# Tuning a minibinder against a STAS domain-containing protein

The target, a STAS domain-containing protein from Thiomicrospira: MSSQVTLPENLTIHHINDHFAELKQSILSENENLVFDAGQIDSIDTSGLQMLLALVENLKSREVSFNWQNVNSTLKDNALNIGLVSQLQLQ

The starting minibinder, 82 residues long: MTREELIEKARRLAEKIRASGAKRLSPELAREFREFVENLIEYFGEEELENNPPFPSIETYEKNAKLAIGFLEMMAYNLARQ

Structure prediction before any mutation:
Amino acid sequence: MSSQVTLPENLTIHHINDHFAELKQSILSENENLVFDAGQIDSIDTSGLQMLLALVENLKSREVSFNWQNVNSTLKDNALNIGLVSQLQLQ
Amino acid sequence: MTREELIEKARRLAEKIRASGAKRLSPELAREFREFVENLIEYFGEEELENNPPFPSIETYEKNAKLAIGFLEMMAYNLARQ
């Protein structure tokens, strides 16, 4: 069984604290396969990328597998610019 | 350490890392970064940080200067706006 987590439109410093506590809680409770749906991401900055990386590090530490759906250029280009493509498994 | 001192330390360290031009933190900059994180833990309290651990490992920042700069600037921003 796998769970899908839909990432919000704005993963930026101005919005990161508004609605990510529940997102983090949902991901931290997962024990099986997880799918990140990135299709709605319209903007992302270092704050958003840091959050995603922390979630991914948590999944890896618990040996929970994950993959991505609907990765767009917004996410991929920003991850590439800061050097996180490999760590986020966006290859 | 006061809020204002943390803001200044974060901004200054970000400037030092940016000026280094390196992709990874040098041993000296990594030590300063770890010290800053310790100061944050002391300021906010261990319980506050443990109940809400939203950030990747310190080792991740040591290996990625751009990410370390982003963290420091974000902390200065958040501390400044109260």

The target site is mostly helical. It mixes hydrophobic side chains, including Ile13, Ile16, Phe20, Met51, Leu53, Ala54, Ile82 and Leu84, with polar ones such as His14, Asn17, Lys24, Gln50 and Glu57. All structures and binding effects here, however plausible, are computed predictions rather than measurements.

Each round modifies the current lead, the best design so far, beginning with the starting minibinder. Residues below belong to the binder unless marked as the target's.

## Round 1: p.Pro54Lys + p.Pro56Trp

Loop residue Pro54 rests on target Met51, and Pro56 on target Gln50, Leu53 and Ala54. If both are replaced, which way would binding move?

Prediction: Sharply downward, most likely. No reliable bound arrangement emerges. Added charge, added bulk or lost loop rigidity could each be responsible.

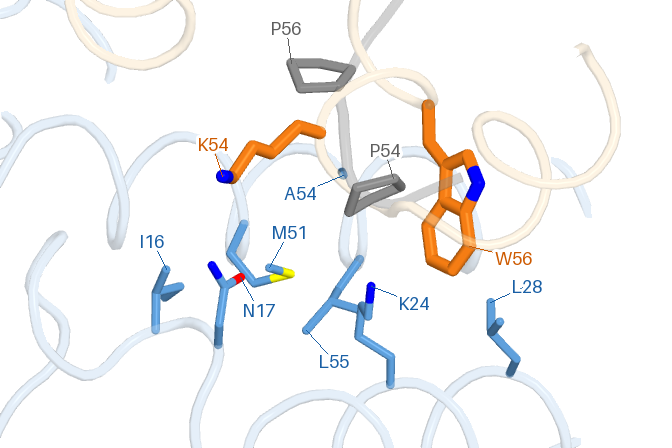
Substitutions p.Pro54Lys + p.Pro56Trp overlaid on the earlier pose, with old side chains gray, new ones orange and target residues, including Met51 and Ala54, blue. Dashes in these pictures mark polar contacts in a single prediction; the discussion ignores those that don't recur across predictions.

## Round 2: p.Leu67Met

Leu67, in helix 5, sits against target Gln50 and Ile82. Should the methionine variant bind worse than the current lead?

Prediction: Yes, it is expected to bind worse. Met67 keeps both partners and adds target Leu84, so the contacts alone do not explain the decline.

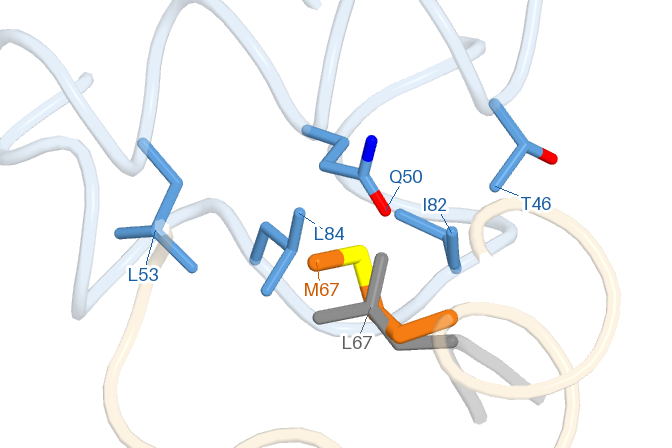
Substitution p.Leu67Met beside target Gln50, Ile82 and Leu84.

## Round 3: p.Asn52Phe

Asn52, in helix 3, hydrogen-bonds to target Lys24. Tighter or looser binding with phenylalanine?

Prediction: Neither, really, so the current lead stays. Phe52 gives up the bond and grazes target Phe20, while Pro54 gains target Ala54. The bond may be dispensable, or its loss offset.

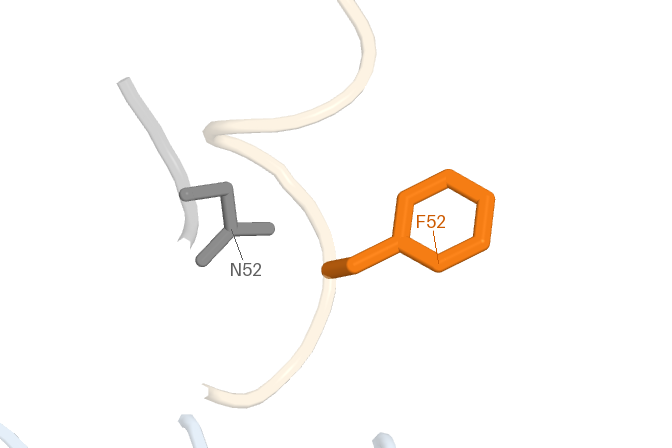
Substitution p.Asn52Phe, with the old binder overlaid on the new pose and no target residue near enough to draw.

## Round 4: p.Ser57Asn + p.Lys66Trp

The Ser57 backbone hydrogen-bonds to target Glu57. Lys66 bonds to the backbone of target Asn81 and lies against target Ile82. Does this pair improve or spoil binding?

Prediction: It is expected to spoil it badly. The binder finds no convincing placement. Tryptophan may fit poorly where slender lysine reaches the target backbone, but neither substitution is tested alone.

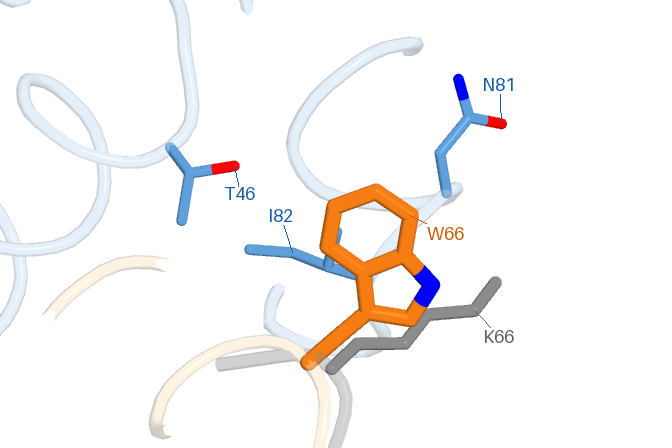
Substitution p.Lys66Trp beside target Thr46, Asn81 and Ile82.

## Round 5: p.Leu67Val

Leu67 still contacts target Gln50 and Ile82. How does valine alter the interaction?

Prediction: The modelled interaction is diminished. Val67 trades both partners for target Leu84, and Met74 loses target Ile13. Valine is probably too short to fill leucine's place.

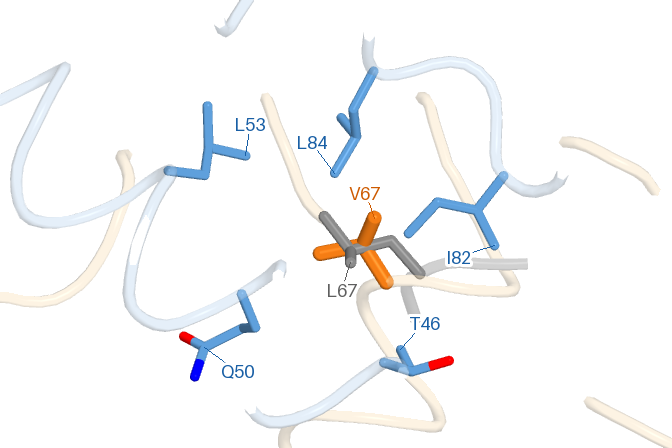
Substitution p.Leu67Val near target Gln50, Ile82 and Leu84.

## Round 6: p.Pro56Val

Pro56 nestles against target Gln50, Leu53 and Ala54. If we put valine here, do we lose affinity?

Prediction: No, we gain predicted affinity, and this becomes the current lead. Val56 keeps target Leu53 and Ala54. New hydrogen bonds join Asn51 to target Lys24 and the Pro54 backbone to target Gln50. Meanwhile, Ser57 and Thr60 lose their bonds to target Glu57, and Met74 loses target Ile13. Valine may let the loop resettle while still covering the hydrophobic patch.

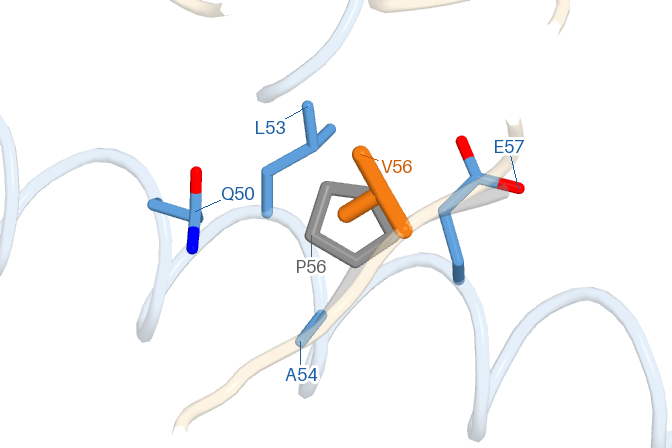
Substitution p.Pro56Val beside target Gln50, Leu53, Ala54 and Glu57.

## Round 7: p.Pro53Tyr + p.Met74Leu

Loop residue Pro53 brushes target Asn17, while Met74 in helix 5 meets target Ser47 and Gln50. With both substitutions, which direction would binding take?

Prediction: Upward, most likely, and both are carried forward. Tyr53 skims target Asn17 and Phe20, and Leu74 contacts target Ile13 and Ser47. Pro54 gains target Ile16, Val56 gains target Glu57, and the Glu50 backbone replaces Asn51 in bonding to target Lys24. Better loop seating may contribute, though this round cannot divide the credit.

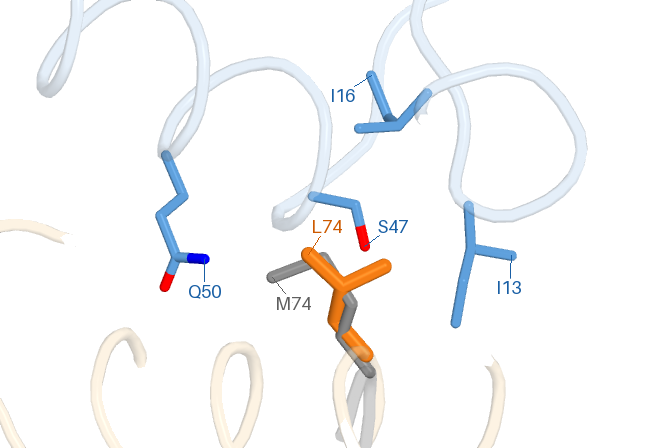
Substitution p.Met74Leu among target Ile13, Ile16, Ser47 and Gln50.

## Round 8: p.Phe55Tyr

Loop residue Phe55 makes only glancing contact with target Ala54. Should the tyrosine variant bind worse?

Prediction: No, about the same, and it is not kept. Tyr55 merely brushes target Gln50 and Ala54, so its hydroxyl apparently adds little.

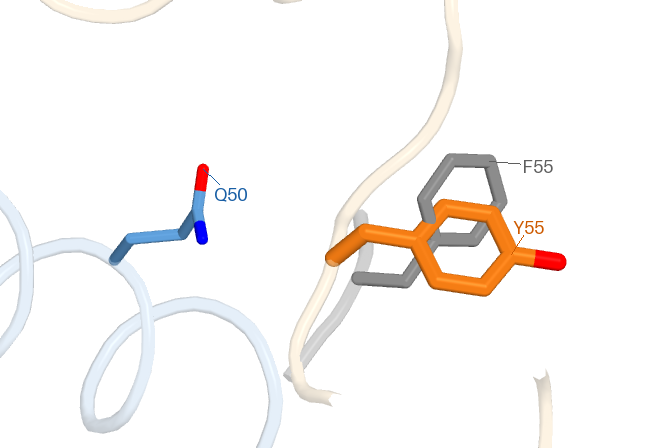
Substitution p.Phe55Tyr near target Gln50.

## Round 9: p.Leu67Lys

Leu67 lies against target Gln50 and Ile82. Tighter or looser with lysine?

Prediction: Far looser, with no dependable model of the complex. Burying a charge beside hydrophobic target residues is probably costly. Since methionine and valine also fall short, both leucine's shape and its nonpolar character seem to matter.

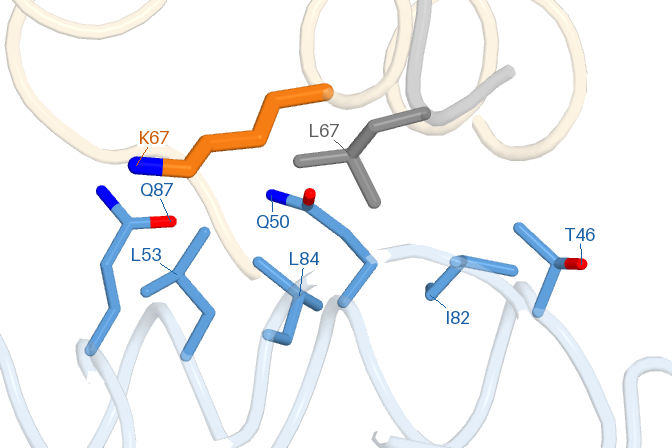
Substitution p.Leu67Lys among target Gln50, Leu53, Ile82 and Leu84.

## Round 10: p.Leu74Met

Leu74 touches target Ile13 and Ser47. Does restoring methionine improve or spoil binding?

Prediction: It seems to do neither, and Leu74 stays. Met74 retains only target Ser47. This variant differs from the round 6 design only by Tyr53, suggesting that p.Pro53Tyr supplies much of round 7's gain.

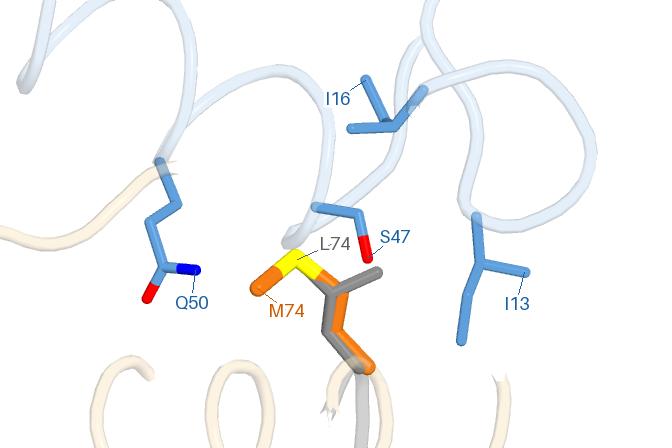
Substitution p.Leu74Met among target Ile13, Ile16, Ser47 and Gln50.

## Round 11: p.Gly70Leu + p.Leu74Val

In helix 5, Gly70 just reaches target Thr46, and Leu74 meets target Ile13 and Ser47. How does this pair alter the interaction?

Prediction: The computed interaction is greatly diminished. Leu70 contacts target Thr46, Ser47 and Gln50, but Val74 only skims leucine's former partners. Lys66 loses its bond to target Asn81, and Leu67 loses target Ile82. Bulk at position 70 may wedge the helix away, though the shorter Val74 could also contribute.

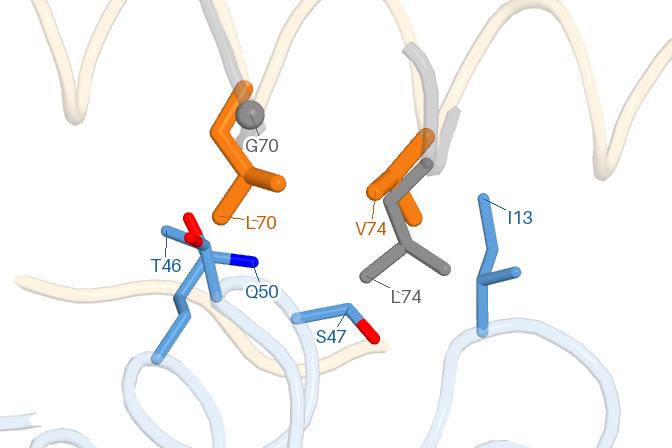
Substitutions p.Gly70Leu + p.Leu74Val beside target Ile13, Thr46, Ser47 and Gln50.

## Round 12: p.Phe55Met + p.Asn78Gln

Phe55 grazes target Ala54, and Asn78 in helix 5 hydrogen-bonds to target Asn17. If we change both, do we lose affinity?

Prediction: No, predicted affinity rises, and both enter the current lead. Met55 remains peripheral, while Gln78 keeps the bond and also lies against target Asn17. Leu67 gains target Leu84, and Leu74 gains target Ile16. Glutamine's extra reach may help, but its effect is not isolated.

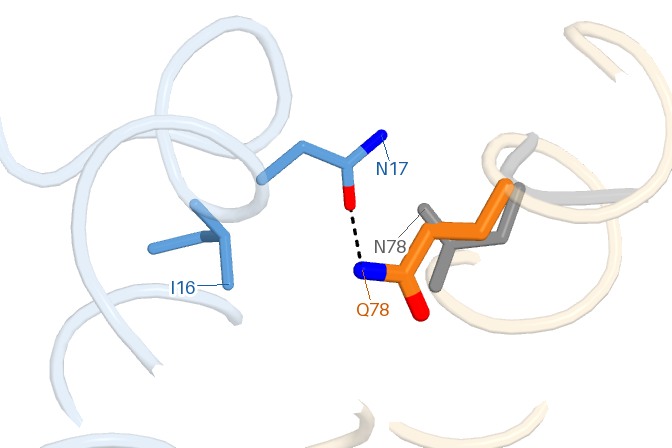
Substitution p.Asn78Gln beside target Ile16 and Asn17.

## Round 13: p.Phe71Leu + p.Gln78Lys

Phe71, in helix 5, leans on target Gln50, while Gln78 bonds to and rests against target Asn17. If the current lead acquires this pair, where would binding move?

Prediction: Downward, most likely. Leu71 retains its partner, Lys78 keeps only the hydrogen bond, and Leu74 loses target Ile16 and Ser47. Either substitution might loosen the fit of helix 5.

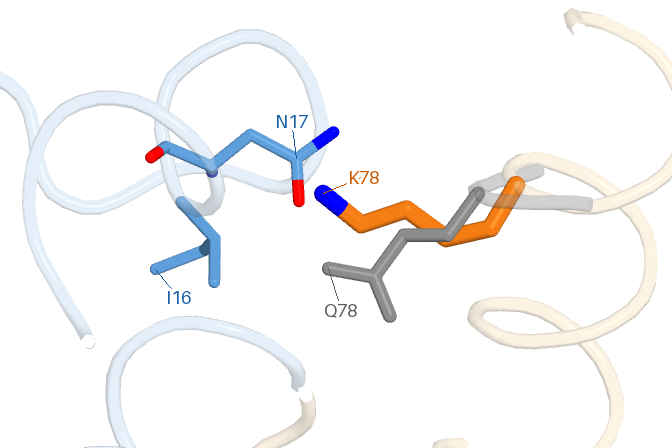
Substitution p.Gln78Lys beside target Ile16 and Asn17.

## Round 14: p.Asn52Gln + p.Ser57Lys

Asn52 now only brushes target Phe20 and Ala21, and the Ser57 backbone again bonds to target Glu57. Should this variant bind worse?

Prediction: No, about the same, so the current lead stands. These contacts all persist. A backbone bond can survive a side-chain swap, which may explain the tolerance at position 57.

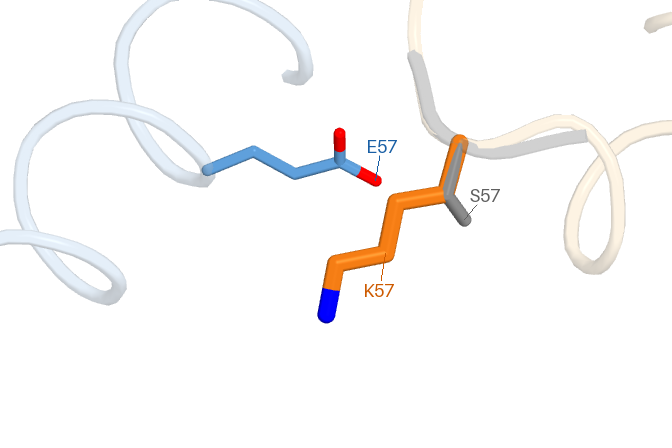
Substitution p.Ser57Lys near target Glu57.

## Round 15: p.Glu50His + p.Asn64Ser

Glu50, in helix 3, bonds through its backbone to target Lys24. Loop residue Asn64 bonds to the backbone of target Ile82. Tighter or looser after both substitutions?

Prediction: Looser. His50 preserves its bond, but Ser64 has no lasting contact, and Leu67 loses target Gln50. Serine may be too short, although histidine could share the blame.

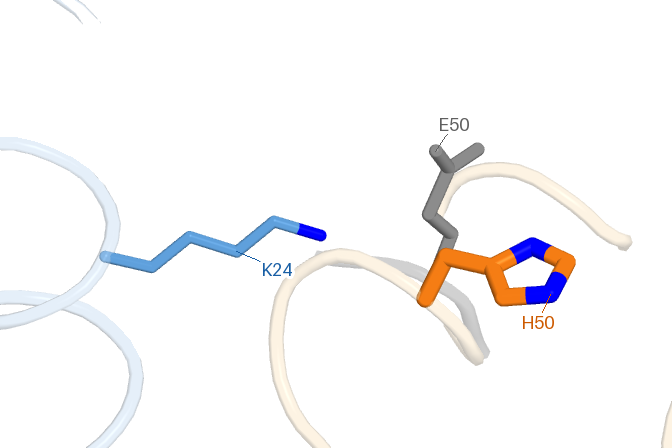
Substitution p.Glu50His near target Lys24.

## Round 16: p.Pro54Leu + p.Tyr77Asp

Pro54 nestles among target Ile16, Phe20 and Met51, its backbone bonded to target Gln50. Tyr77, in helix 5, covers target Ile13 and His14 and hydrogen-bonds to the latter. Does replacing both improve or spoil binding?

Prediction: It is expected to spoil it severely. Leu54 only grazes target Gln50, and Asp77 holds no steady partner. The binder shifts, so Glu50 loses target Lys24, and Val56 and Ser57 lose target Glu57. New bonds from Asn52 to target Asn17 and from the Tyr53 backbone to target Gln50 apparently cannot compensate for disturbing two likely anchors.

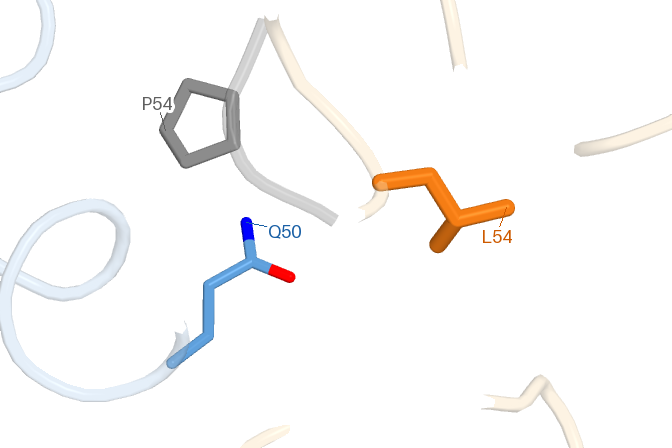
Substitution p.Pro54Leu near target Gln50, with the old binder overlaid on the new pose.

## Round 17: p.Asn64Tyr + p.Lys66Gln

Asn64 and Lys66 bond to the backbones of target Ile82 and Asn81, respectively, and Lys66 also leans on target Ile82. How do these substitutions alter the interaction?

Prediction: The modelled interaction is diminished. Tyr64 meets target Leu84 and Gln87, and Gln66 still touches target Ile82, but both hydrogen bonds vanish. The new packing seems a poor exchange for them.

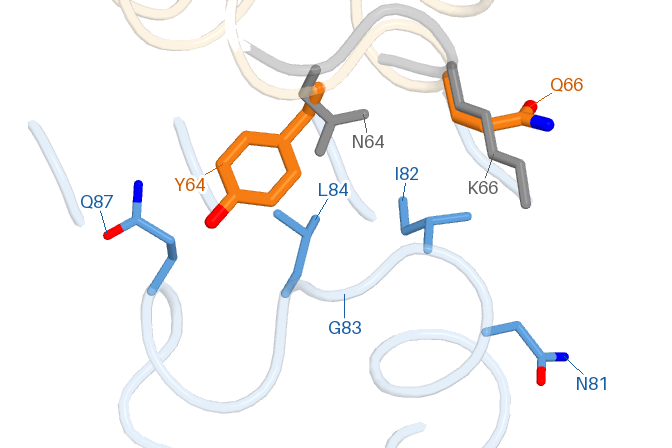
Substitutions p.Asn64Tyr + p.Lys66Gln beside target Asn81, Ile82, Leu84 and Gln87.

## Round 18: p.Ser57Gly

Ser57 holds target Glu57 through its backbone. If we remove the side chain, do we lose affinity?

Prediction: No, predicted affinity is kept, and the current lead is unchanged. Gly57 makes the same bond, suggesting that the side chain matters little.

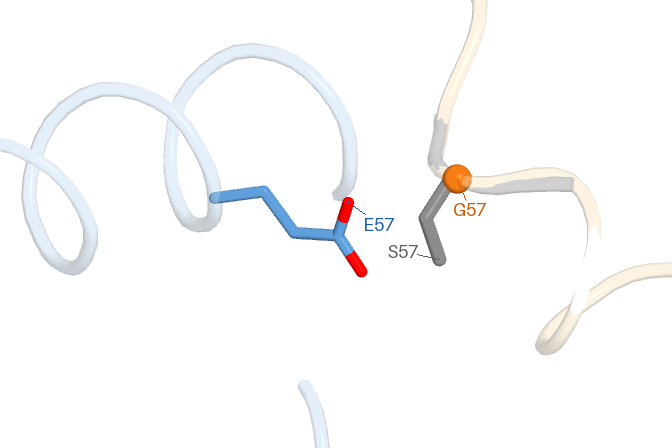
Substitution p.Ser57Gly near target Glu57.

## What this target wants from a binder

The best design comes from round 12 and carries p.Pro53Tyr + p.Phe55Met + p.Pro56Val + p.Met74Leu + p.Asn78Gln. Its interface is confidently modelled, and it is predicted to bind far better than the starting minibinder.

Its sequence: MTREELIEKARRLAEKIRASGAKRLSPELAREFREFVENLIEYFGEEELENNYPMVSIETYEKNAKLAIGFLELMAYQLARQ

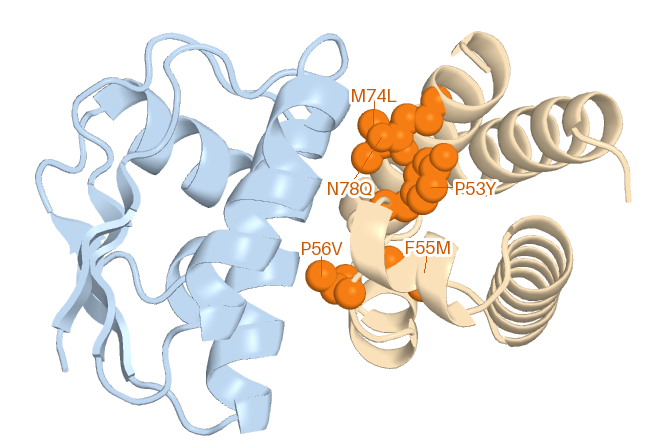
The final complex, with the target pale blue, the binder pale orange and side chains that differ from the start as orange spheres.

In the binder's loop, the predictions favor compact nonpolar residues: Pro54 against target Ile16, Phe20 and Met51, and Val56 against target Leu53 and Ala54. Tyrosine appears preferable to proline at position 53 despite its light contacts, while positions 52, 55 and 57 tolerate some variation. Nearby, Thr60 and Tyr61 bond to target Glu57 and Gln50, respectively, though no round varies them.

Along helix 5, the predictions favor leucine at 67, leucine or methionine at 74, and retaining Gly70 and aromatic Phe71. They also favor polar partners at both ends: Asn64 and Lys66 for the target backbone at Ile82 and Asn81, Tyr77 for target His14, and Gln78 for target Asn17.

The predictions argue against lysine, valine or methionine at 67. Less certainly, because the evidence comes from paired substitutions, they discourage replacing Pro54, adding bulk at 56, 66 or 70, putting aspartate at 77, and giving up the hydrogen bonds to the target backbone.